# Fitting a minibinder to a bacterial nucleotidyl transferase domain

How does a small helical protein cover an oily patch when charged side chains and exposed backbone lie right beside it? Burying hydrocarbon is generally favorable, but polar groups stripped of their water need new partners. That is the problem at this site, formed by loops and helices of a bacterial nucleotidyl transferase domain-containing protein. Every structure and every effect on binding described here is predicted by computation, not measured.

The target sequence: MMAVLLAGGLGTRLRPYTMTIPKPLLPLGDKATMEIVLGQLAAQRFTDVVITLGHMPDLVKAMLGDGARFGLRIRYVIEDQPLGTAGSLRLVDNLGLLDDTFLVMNGDLLTTIDYGGLVREQHDRREAATVVLTRRDVAIDYGVVYVDDDGNLDRYDEKPVLHHHVSTGVYALDRAVVQHVPAGRFDMPDLVRALVAAGDGVHCHITQEYWQDIGRFDDYQRASADFVADPGRFLPDATPSAS

The starting binder: SKKEELIRKLEEVAKDKNYSILAKYIIAFIKINKGIDFLEWALNAYLNSEDKDKALLEAIEQLIKDVGDDKDLQIMARYLYEWFKEEAEKRRKQ

The two are predicted to dock like this:
């Protein structure tokens, strides 16, 4: 199995937020974020990884290497201008580096998602894509008021909780979907919308697994604390099985 | 070579969870031909100092100087300093 890790954008600014840091290199405890992802992929029978890079590519390549220490083969695709997350896939495909079915994910995630299972499910469905979703509840600490067309109060919700399915930035794709990516900048949400508009099958996989992006400082702090508290949850080879 | 030997010694340091990230960053800077003097100084600070955290913070300060006018590497080295300082403070609170 092969995966594409999307790390081609500008780095994340952290506290004090005047600096830009490459997302693959952000520390979570004793490991860089991408090291955890690579370890997870190797444990799940991935053999080949393509990492798309934009910011500080030489340093990222020096830190992660050729993949041998993870039991992987890593290839780097460097963007000399921003192509967006799906535009990066077209660049990878032009180099002949994509399998018929493959994983794509943002490079800034800490998850317990079964990536190998996702790719097998996508292959077996024979659809264009699988998009991984998670439930996100949004609490509003105020009364939410709905007003009708005449300006009268229609409904008053006191401190409601809104329920949504949000995209995790994890996908499994058929290689043929890359034909929908135009020249220039194109992001993964644009690709998903294009597939839906074309009537192509897009399956939604709703996960109950741990999922945290590290794009915001609070989310990064939470992800770091969670990894440090239980590294075996994310990298099981480090934790003995309970009897 | 001397560079390869120092990298191997830092790979052993990377097995210590308290210094793993720092060791990997140092190795990466050396592989892109930045901060060879920092590699030697950082390794010496780790091996020989009573207060490893203080000595390594001083070594990162030297890394910031050694990367010179490379703005991206300056940003990374300054981030590494602040991150390691915060981690060292957390260890003292345990």
């Amino acid at each position: 199995m092969m995966a594409v890790l999307l790390a081609g954008g500008l780095g994340t600014r952290l506290r004090p937020y005047t600096m830009t840091i490459p997302k693959p290199l952000l520390p979570l405890g004793d490991k860089a974020t991408m090291e955890i992802v690579l370890g997870q992929l190797a444990a799940q029978r991935f053999t080949d990884v393509v990492i798309t890079l934009g910011h500080m590519p030489d340093l990222v390549k020096a830190m992660l290497g050729d993949g041998a220490r993870f039991g992987l083969r890593i290839r780097y695709v460097i963007e000399d201008q921003p192509l967006g997350t799906a535009g990066s896939l077209r660049l990878v495909d032009n180099l002949g580096l994509l399998d018929d079915t493959f994983l794509v994910m943002n490079g800034d995630l800490l998850t317990t998602i079964d990536y190998g299972g996702l790719v097998r499910e996508q292959h077996d469905r024979r659809e264009a894509a699988t998009v991984v979703l998670t439930r996100r509840d949004v609490a509003i600490d105020y009364g939410v008021v709905y007003v009708d067309d005449d300006g009268n109060l229609d409904r008053y919700d006191e401190k409601p909780v809104l329920h949504h399915h949000v995209s995790t930035g994890v996908y499994a794709l058929d290689r043929a979907v890359v034909q929908h990516v135009p020249a220039g900048r194109f992001d993964m949400p644009d690709l998903v919308r294009a597939l839906v508009a074309a009537g192509d099958g897009v399956h939604c996989h709703i996960t109950q697994e741990y999922w945290q992006d590290i794009g915001r400082f609070d989310d990064y702090q939470r992800a770091s604390a969670d990894f440090v508290a239980d590294p075996g949850r994310f990298l099981p080879d480090a934790t003995p099985s309970a009897s | 070579s001397k560079k390869e030997e120092l990298i191997r010694k830092l790979e052993e340091v990377a097995k210590d969870k308290n210094y793993s990230i720092l060791a990997k960053y140092i190795i990466a800077f050396i592989k892109i031909n930045k901060g060879i003097d920092f590699l030697e100084w950082a390794l010496n600070a780790y091996l020989n100092s009573e207060d490893k955290d203080k000595a390594l913070l001083e070594a990162i300060e030297q890394l910031i100087k050694d990367v010179g006018d490379d703005k991206d590497l300056q940003i990374m080295a300054r981030y590494l300093y602040e991150w390691f300082k915060e981690e060292a403070e957390k260890r003292r609170k345990q």

The binder presents two helices. Helix 2 runs from the target loop around Pro27 and Asp30 to the helical surface bearing Leu59, Ala62 and Met63. Helix 5 meets target Met19, Ile21, Pro27 and Met56. Each candidate makes one change to the binder, always starting from the best design so far, and is judged against that design.

## Asp72 to Tyr

What happens when Asp72, on helix 5, becomes tyrosine? The candidate is less likely to bind, by the model. Aspartate rests against target Met56, while the ring also reaches target Leu10 and His55. Meanwhile, binder Met76 loses touch with target Ile21, so the added bulk may disturb neighboring packing. Asp72 stays.

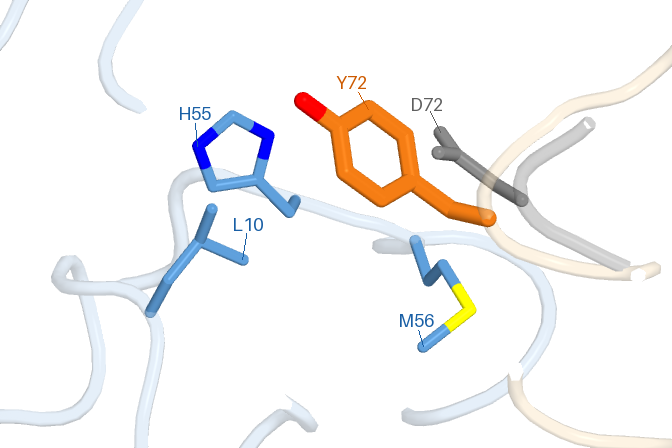
Asp72 to Tyr, with the old side chain gray, the new one orange, and target Leu10, His55 and Met56 blue. Each close-up shows one of several predicted models, with close polar atoms joined by dashes; some don't hold up in repeat predictions, and the text doesn't count them.

## Lys17 to Leu

How does leucine fare in place of Lys17, in a binder loop? Predicted binding becomes less likely. Both residues touch target Asp30; elsewhere, binder Tyr79 gains target Leu26 and binder Met76 loses target Pro22. A positive side chain plausibly suits the acidic neighbor better than hydrocarbon does, and lysine is kept.

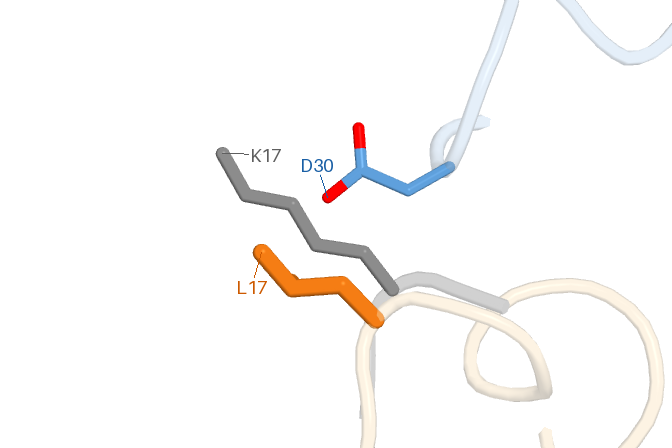
Lys17 to Leu beside target Asp30.

## Ala28 to Thr

What follows from changing Ala28, on helix 2, to threonine? The model finds binding far less likely. Alanine's methyl group sits against target Ala62 and Met63, whereas the threonine candidate cannot be placed reliably on the target. There are no new contacts to interpret, but a branched, polar side chain may simply not fit. Alanine remains.

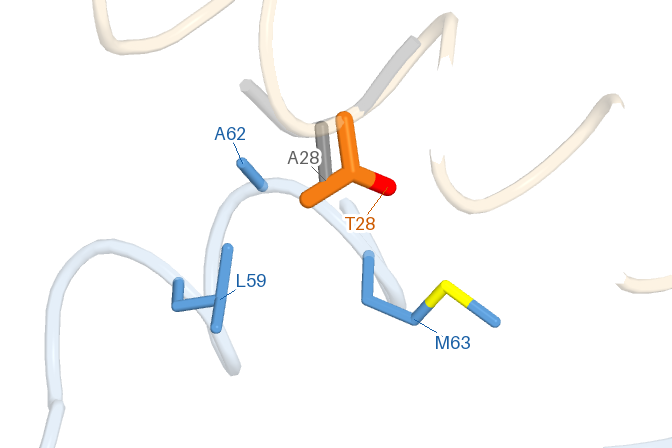
Ala28 to Thr with target Leu59, Ala62 and Met63.

## Tyr79 to Phe

What does removing a hydroxyl do, when Tyr79 on helix 5 becomes phenylalanine? This candidate is more likely to bind, by the model, and becomes the best design so far. The ring keeps target Ile21 and Pro27 as neighbors and trades target Leu14 for Tyr17. These largely nonpolar surroundings probably favor a ring with no hydroxyl to satisfy.

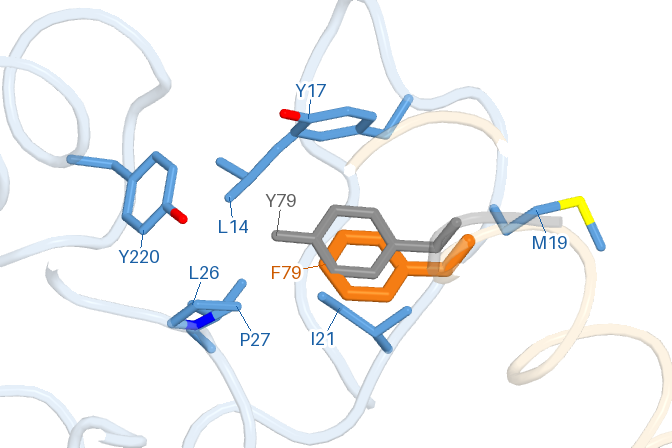
Tyr79 to Phe among target Leu14, Tyr17, Ile21 and Pro27.

## Glu86 to Asp

Suppose Glu86, farther along helix 5, is shortened to aspartate: what then? The computed likelihood of binding is about the same. Either acid only grazes target Tyr17. Elsewhere, contacts with target Ala32 and Leu59 appear, while binder Lys17 and Ser20 lose interactions with target Asp30, perhaps an even trade. The change is not carried forward.

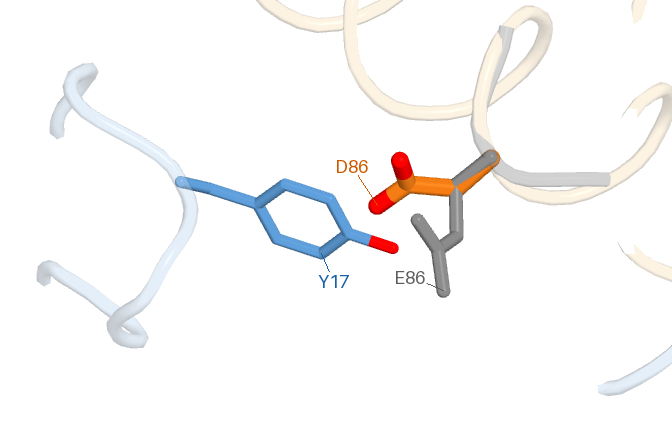
Glu86 to Asp near target Tyr17.

## Trp83 to Met

How does methionine compare with Trp83 on helix 5? It leaves the design less likely to bind, according to the model. Tryptophan spans target Tyr17 and Pro27, but methionine reaches only Pro27. Although binder Phe29 gains contact with target Leu59, a flexible chain seems a poor substitute for the broad ring, which stays.

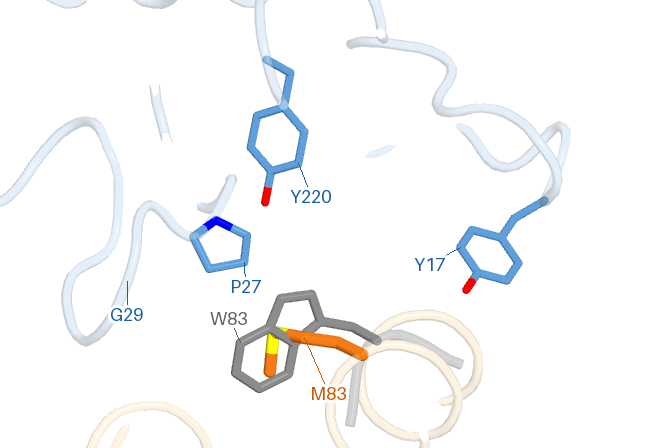
Trp83 to Met with target Tyr17 and Pro27.

## Ile21 to Leu

What comes of moving a branch, by changing binder Ile21 to leucine? Binding is predicted to be more likely, making this the best design so far. From helix 2, leucine keeps the contacts with target Pro27, Asp30 and Lys31 and adds Ala32. Binder Phe29 also meets target Leu59, while binder Ser20 loses its hydrogen bond to the target Asp30 backbone. Since the two side chains are isomers, a better shape for this loop is the likely explanation.

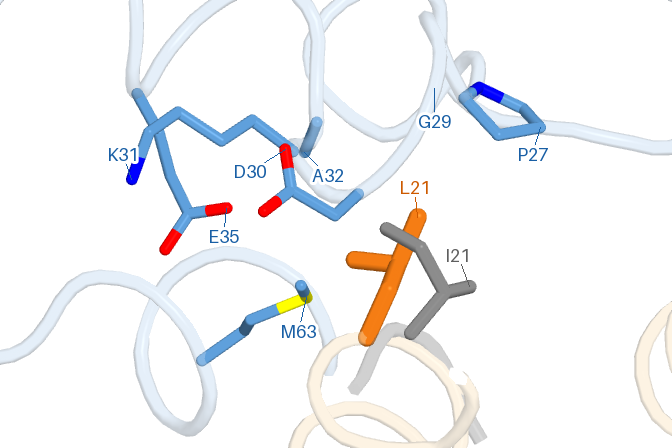
Binder Ile21 to Leu against target Pro27, Asp30, Lys31 and Ala32.

## Ile32 to Met

And if Ile32, on helix 2, becomes methionine? By the model, the candidate is about as likely to bind. Isoleucine touches target Asp58, and methionine extends to Leu59 and Ala62 as well. Wider contact need not bring a benefit, possibly because a flexible chain costs more to hold still. Ile32 is retained.

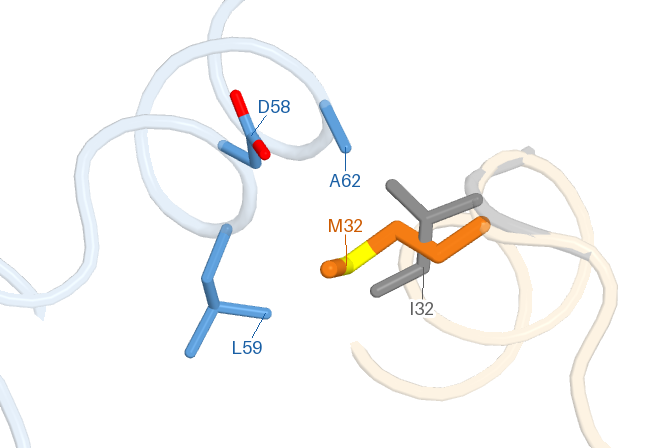
Ile32 to Met beside target Asp58, Leu59 and Ala62.

## Ser20 to Leu

What is the effect of replacing Ser20, on helix 2, with leucine? The predicted chance of binding hardly moves. Serine now only brushes target Asp30, and leucine makes similarly faint contact with target Ser243. The position appears to offer little surface to bury, and serine stays.

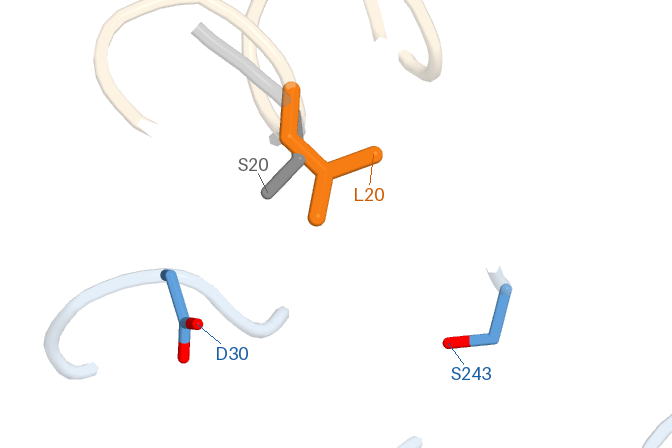
Ser20 to Leu with target Asp30 and Ser243.

## Trp83 to Arg

Where does changing Trp83 to arginine lead? The candidate is far less likely to bind, by the model, and is set aside. Arginine preserves the contact with target Pro27 and forms hydrogen bonds to the target's Gly29 backbone and Tyr220; binder Glu86 also bonds to target Tyr17. These bonds presumably fail to repay the loss of the ring and the cost of drawing a charge out of water.

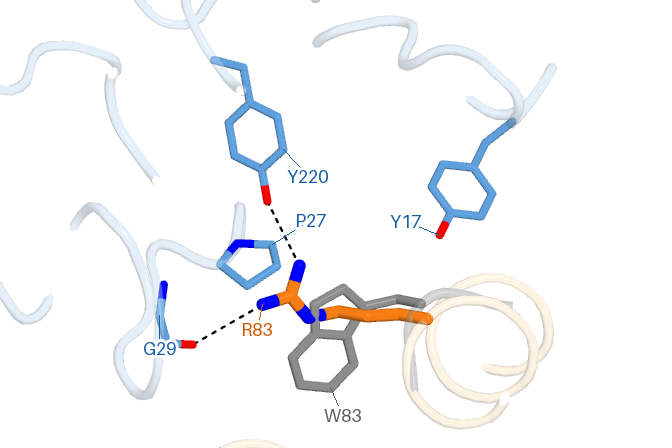
Trp83 to Arg among target Tyr17, Pro27, Gly29 and Tyr220.

## Trp83 to Leu

What about leucine in place of Trp83? Modelled binding becomes far less likely. Leucine still touches target Pro27, and binder Leu73 and Phe79 gain target Leu59 and Leu14, respectively, so the contacts alone do not explain the drop. Together, the replacements suggest that this position needs a large, flat ring and that being hydrophobic is not enough. Trp83 remains.

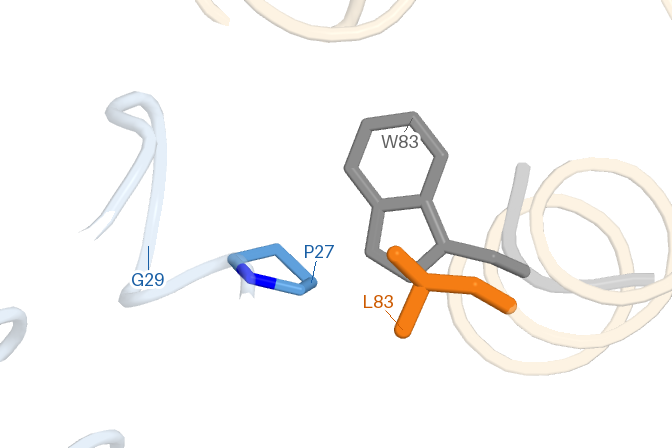
Trp83 to Leu near target Pro27 and Gly29.

## Met76 to Lys

How does the design respond when Met76, on helix 5, becomes lysine? Its computed chance of binding falls sharply. Methionine lies among target Ile21, Leu25, Met56 and Leu59. Lysine keeps Met56 and Leu59 and forms a salt bridge with target Asp58, while binder Asp72 and Phe79 lose target Met56 and Tyr17, respectively. The ion pair apparently cannot compensate for disrupting a nonpolar cluster, so methionine is kept.

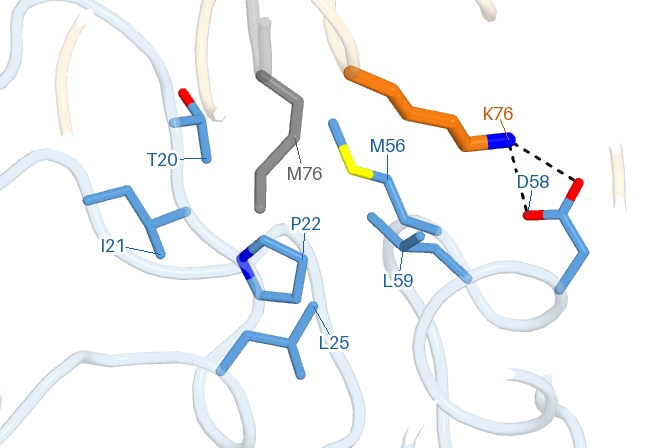
Met76 to Lys with target Ile21, Leu25, Met56, Asp58 and Leu59.

## Lys24 to His

What if Lys24, on helix 2, is exchanged for histidine? The model rates this candidate less likely to bind. Lysine forms a salt bridge with target Glu35, despite lying near the positive target residues Lys31 and Arg69. Histidine, shorter and mostly neutral, rests against Arg69 instead. The bridge seems worth more than the relief from repulsion, and Lys24 stays.

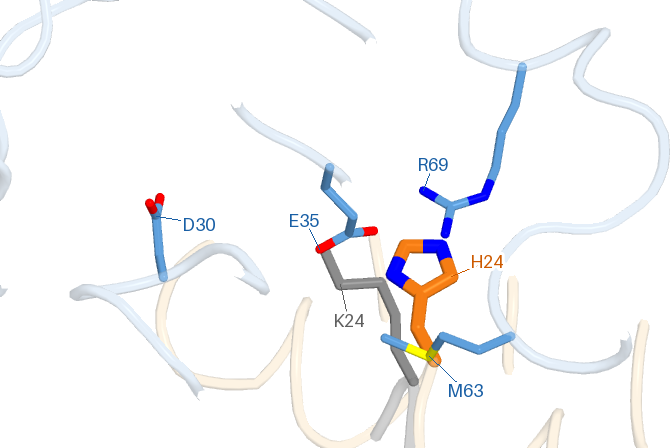
Lys24 to His near target Glu35 and Arg69.

## Leu21 to Asn

How does asparagine, similar in size but polar, perform in place of binder Leu21? Binding is far less likely, by the model. Asparagine makes hydrogen bonds to the target backbone at Gly29, Lys31 and Ala32, but gives up leucine's contact with Pro27. Such bonds largely replace ones already made with water, so they may be worth less than the lost nonpolar packing. Leucine is retained.

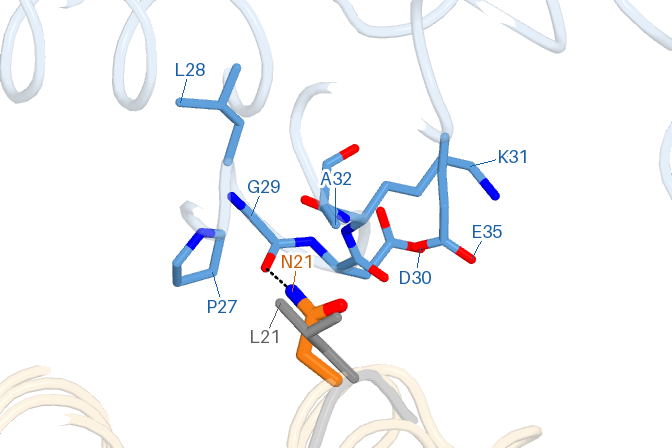
Leu21 to Asn along target Pro27, Gly29, Lys31 and Ala32.

## Leu21 to Pro

And what does proline do in place of binder Leu21? It makes predicted binding far less likely. Of leucine's partners, only target Asp30 remains, and binder Met76 loses target Ile21, although some contacts form elsewhere. Proline has little reach and lacks the backbone hydrogen a helix uses, so it may both uncover the target loop and distort helix 2. The change is dropped.

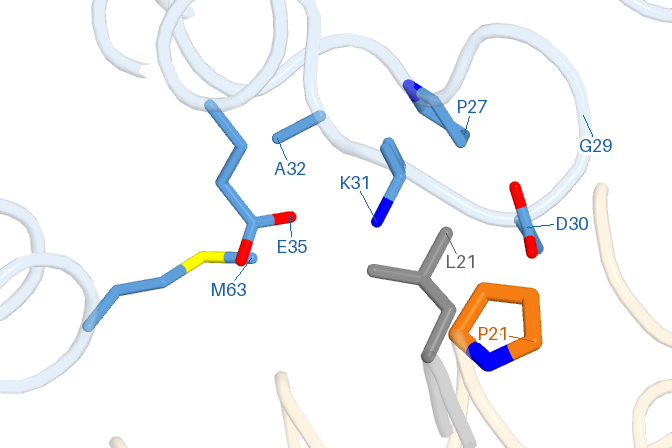
Leu21 to Pro beside target Pro27, Asp30, Lys31 and Ala32.

## Phe79 to Val

What results when Phe79 becomes valine? The model judges the candidate far less likely to bind. Valine keeps target Tyr17 and Ile21 and picks up Met19, but no longer reaches Pro27. It is probably too short to fill the ring's space, and it is also less suited to a helix. Phe79 stays.

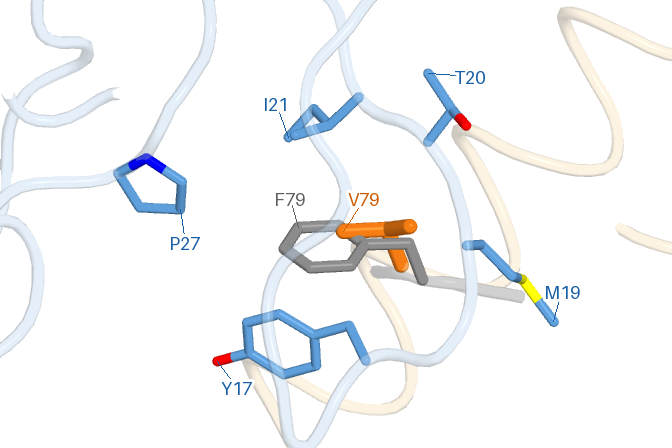
Phe79 to Val among target Tyr17, Met19, Ile21 and Pro27.

## Phe79 to Leu

How does changing Phe79 to leucine turn out? Here too, binding is computed to be far less likely. Leucine holds on to target Ile21 but loses Tyr17 and Pro27, and binder Met76 also parts from target Ile21. With valine and tyrosine in mind, the apparent preference is for an aromatic ring without a polar tip, so phenylalanine remains.

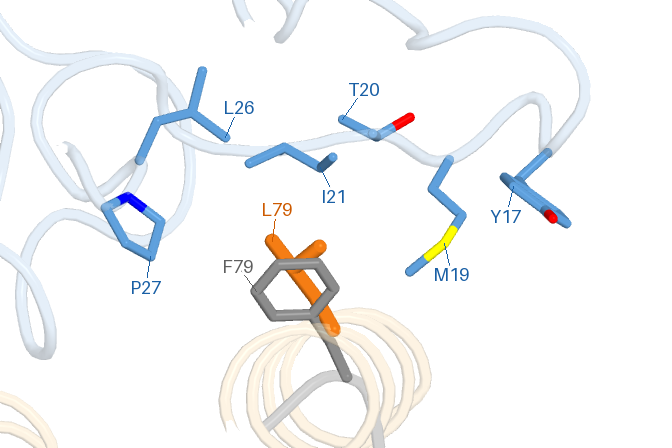
Phe79 to Leu with target Tyr17, Ile21 and Pro27.

## Phe29 to Leu

What happens when Phe29, on helix 2, becomes leucine? The candidate is more likely to bind, by the model, and the change is kept. Both side chains touch target Leu59. The new contacts arise on helix 5, where binder Glu82 now meets target Thr18 and hydrogen bonds to its backbone and side chain. The smaller residue may let the binder settle differently, though that link is an inference.

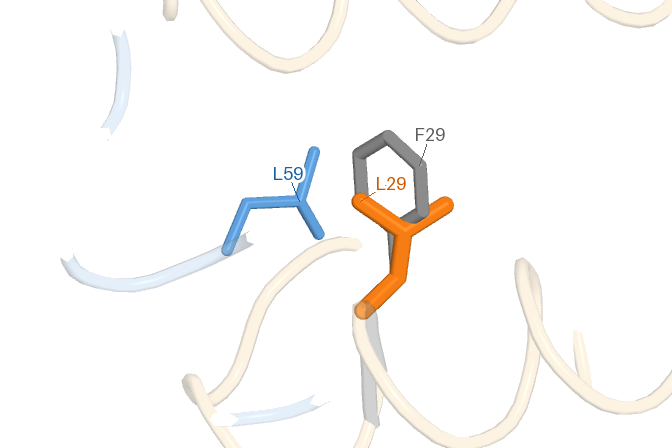
Phe29 to Leu beside target Leu59.

## What this target wants from a binder

The best design overall combines Tyr79 to Phe, Ile21 to Leu and Phe29 to Leu. By the model, it is far more likely to bind than the starting binder, and its interface is predicted with confidence.

Its sequence: SKKEELIRKLEEVAKDKNYSLLAKYIIALIKINKGIDFLEWALNAYLNSEDKDKALLEAIEQLIKDVGDDKDLQIMARFLYEWFKEEAEKRRKQ

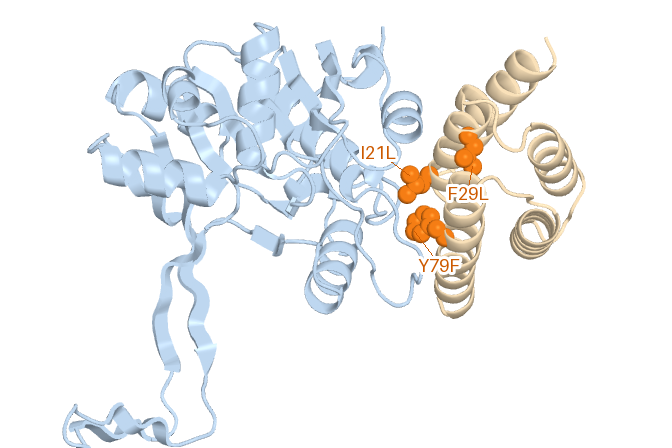
The whole final complex, with the target pale blue, the binder pale orange, and the changed side chains Leu21, Leu29 and Phe79 as orange spheres.

The predictions favor closely fitted nonpolar side chains on both helices. On helix 5, that means Met76 against target Ile21, Met56 and Leu59, with the rings of Phe79 and Trp83 over target Tyr17 and Pro27. On helix 2, it means Leu21 along the target loop from Pro27 to Ala32, a small Ala28 against target Ala62 and Met63, and Leu29 beside target Leu59.

Polar contacts accompany this core. The predictions favor keeping binder Lys24 paired with target Glu35, as well as binder Lys17 and Asp72. Binder Tyr25 and Glu82 form hydrogen bonds to target Leu25 and Thr18, respectively, though no candidate tests them directly. The changes tried at binder positions 20, 32 and 86 make little predicted difference.

What the predictions disfavor in the binder is threonine at 28, asparagine or proline at 21, a positive charge at 76 or 83, and loss of the aromatic ring at 79 or 83. In these candidates, a new hydrogen bond or salt bridge does not make up for removing a well-fitted nonpolar side chain.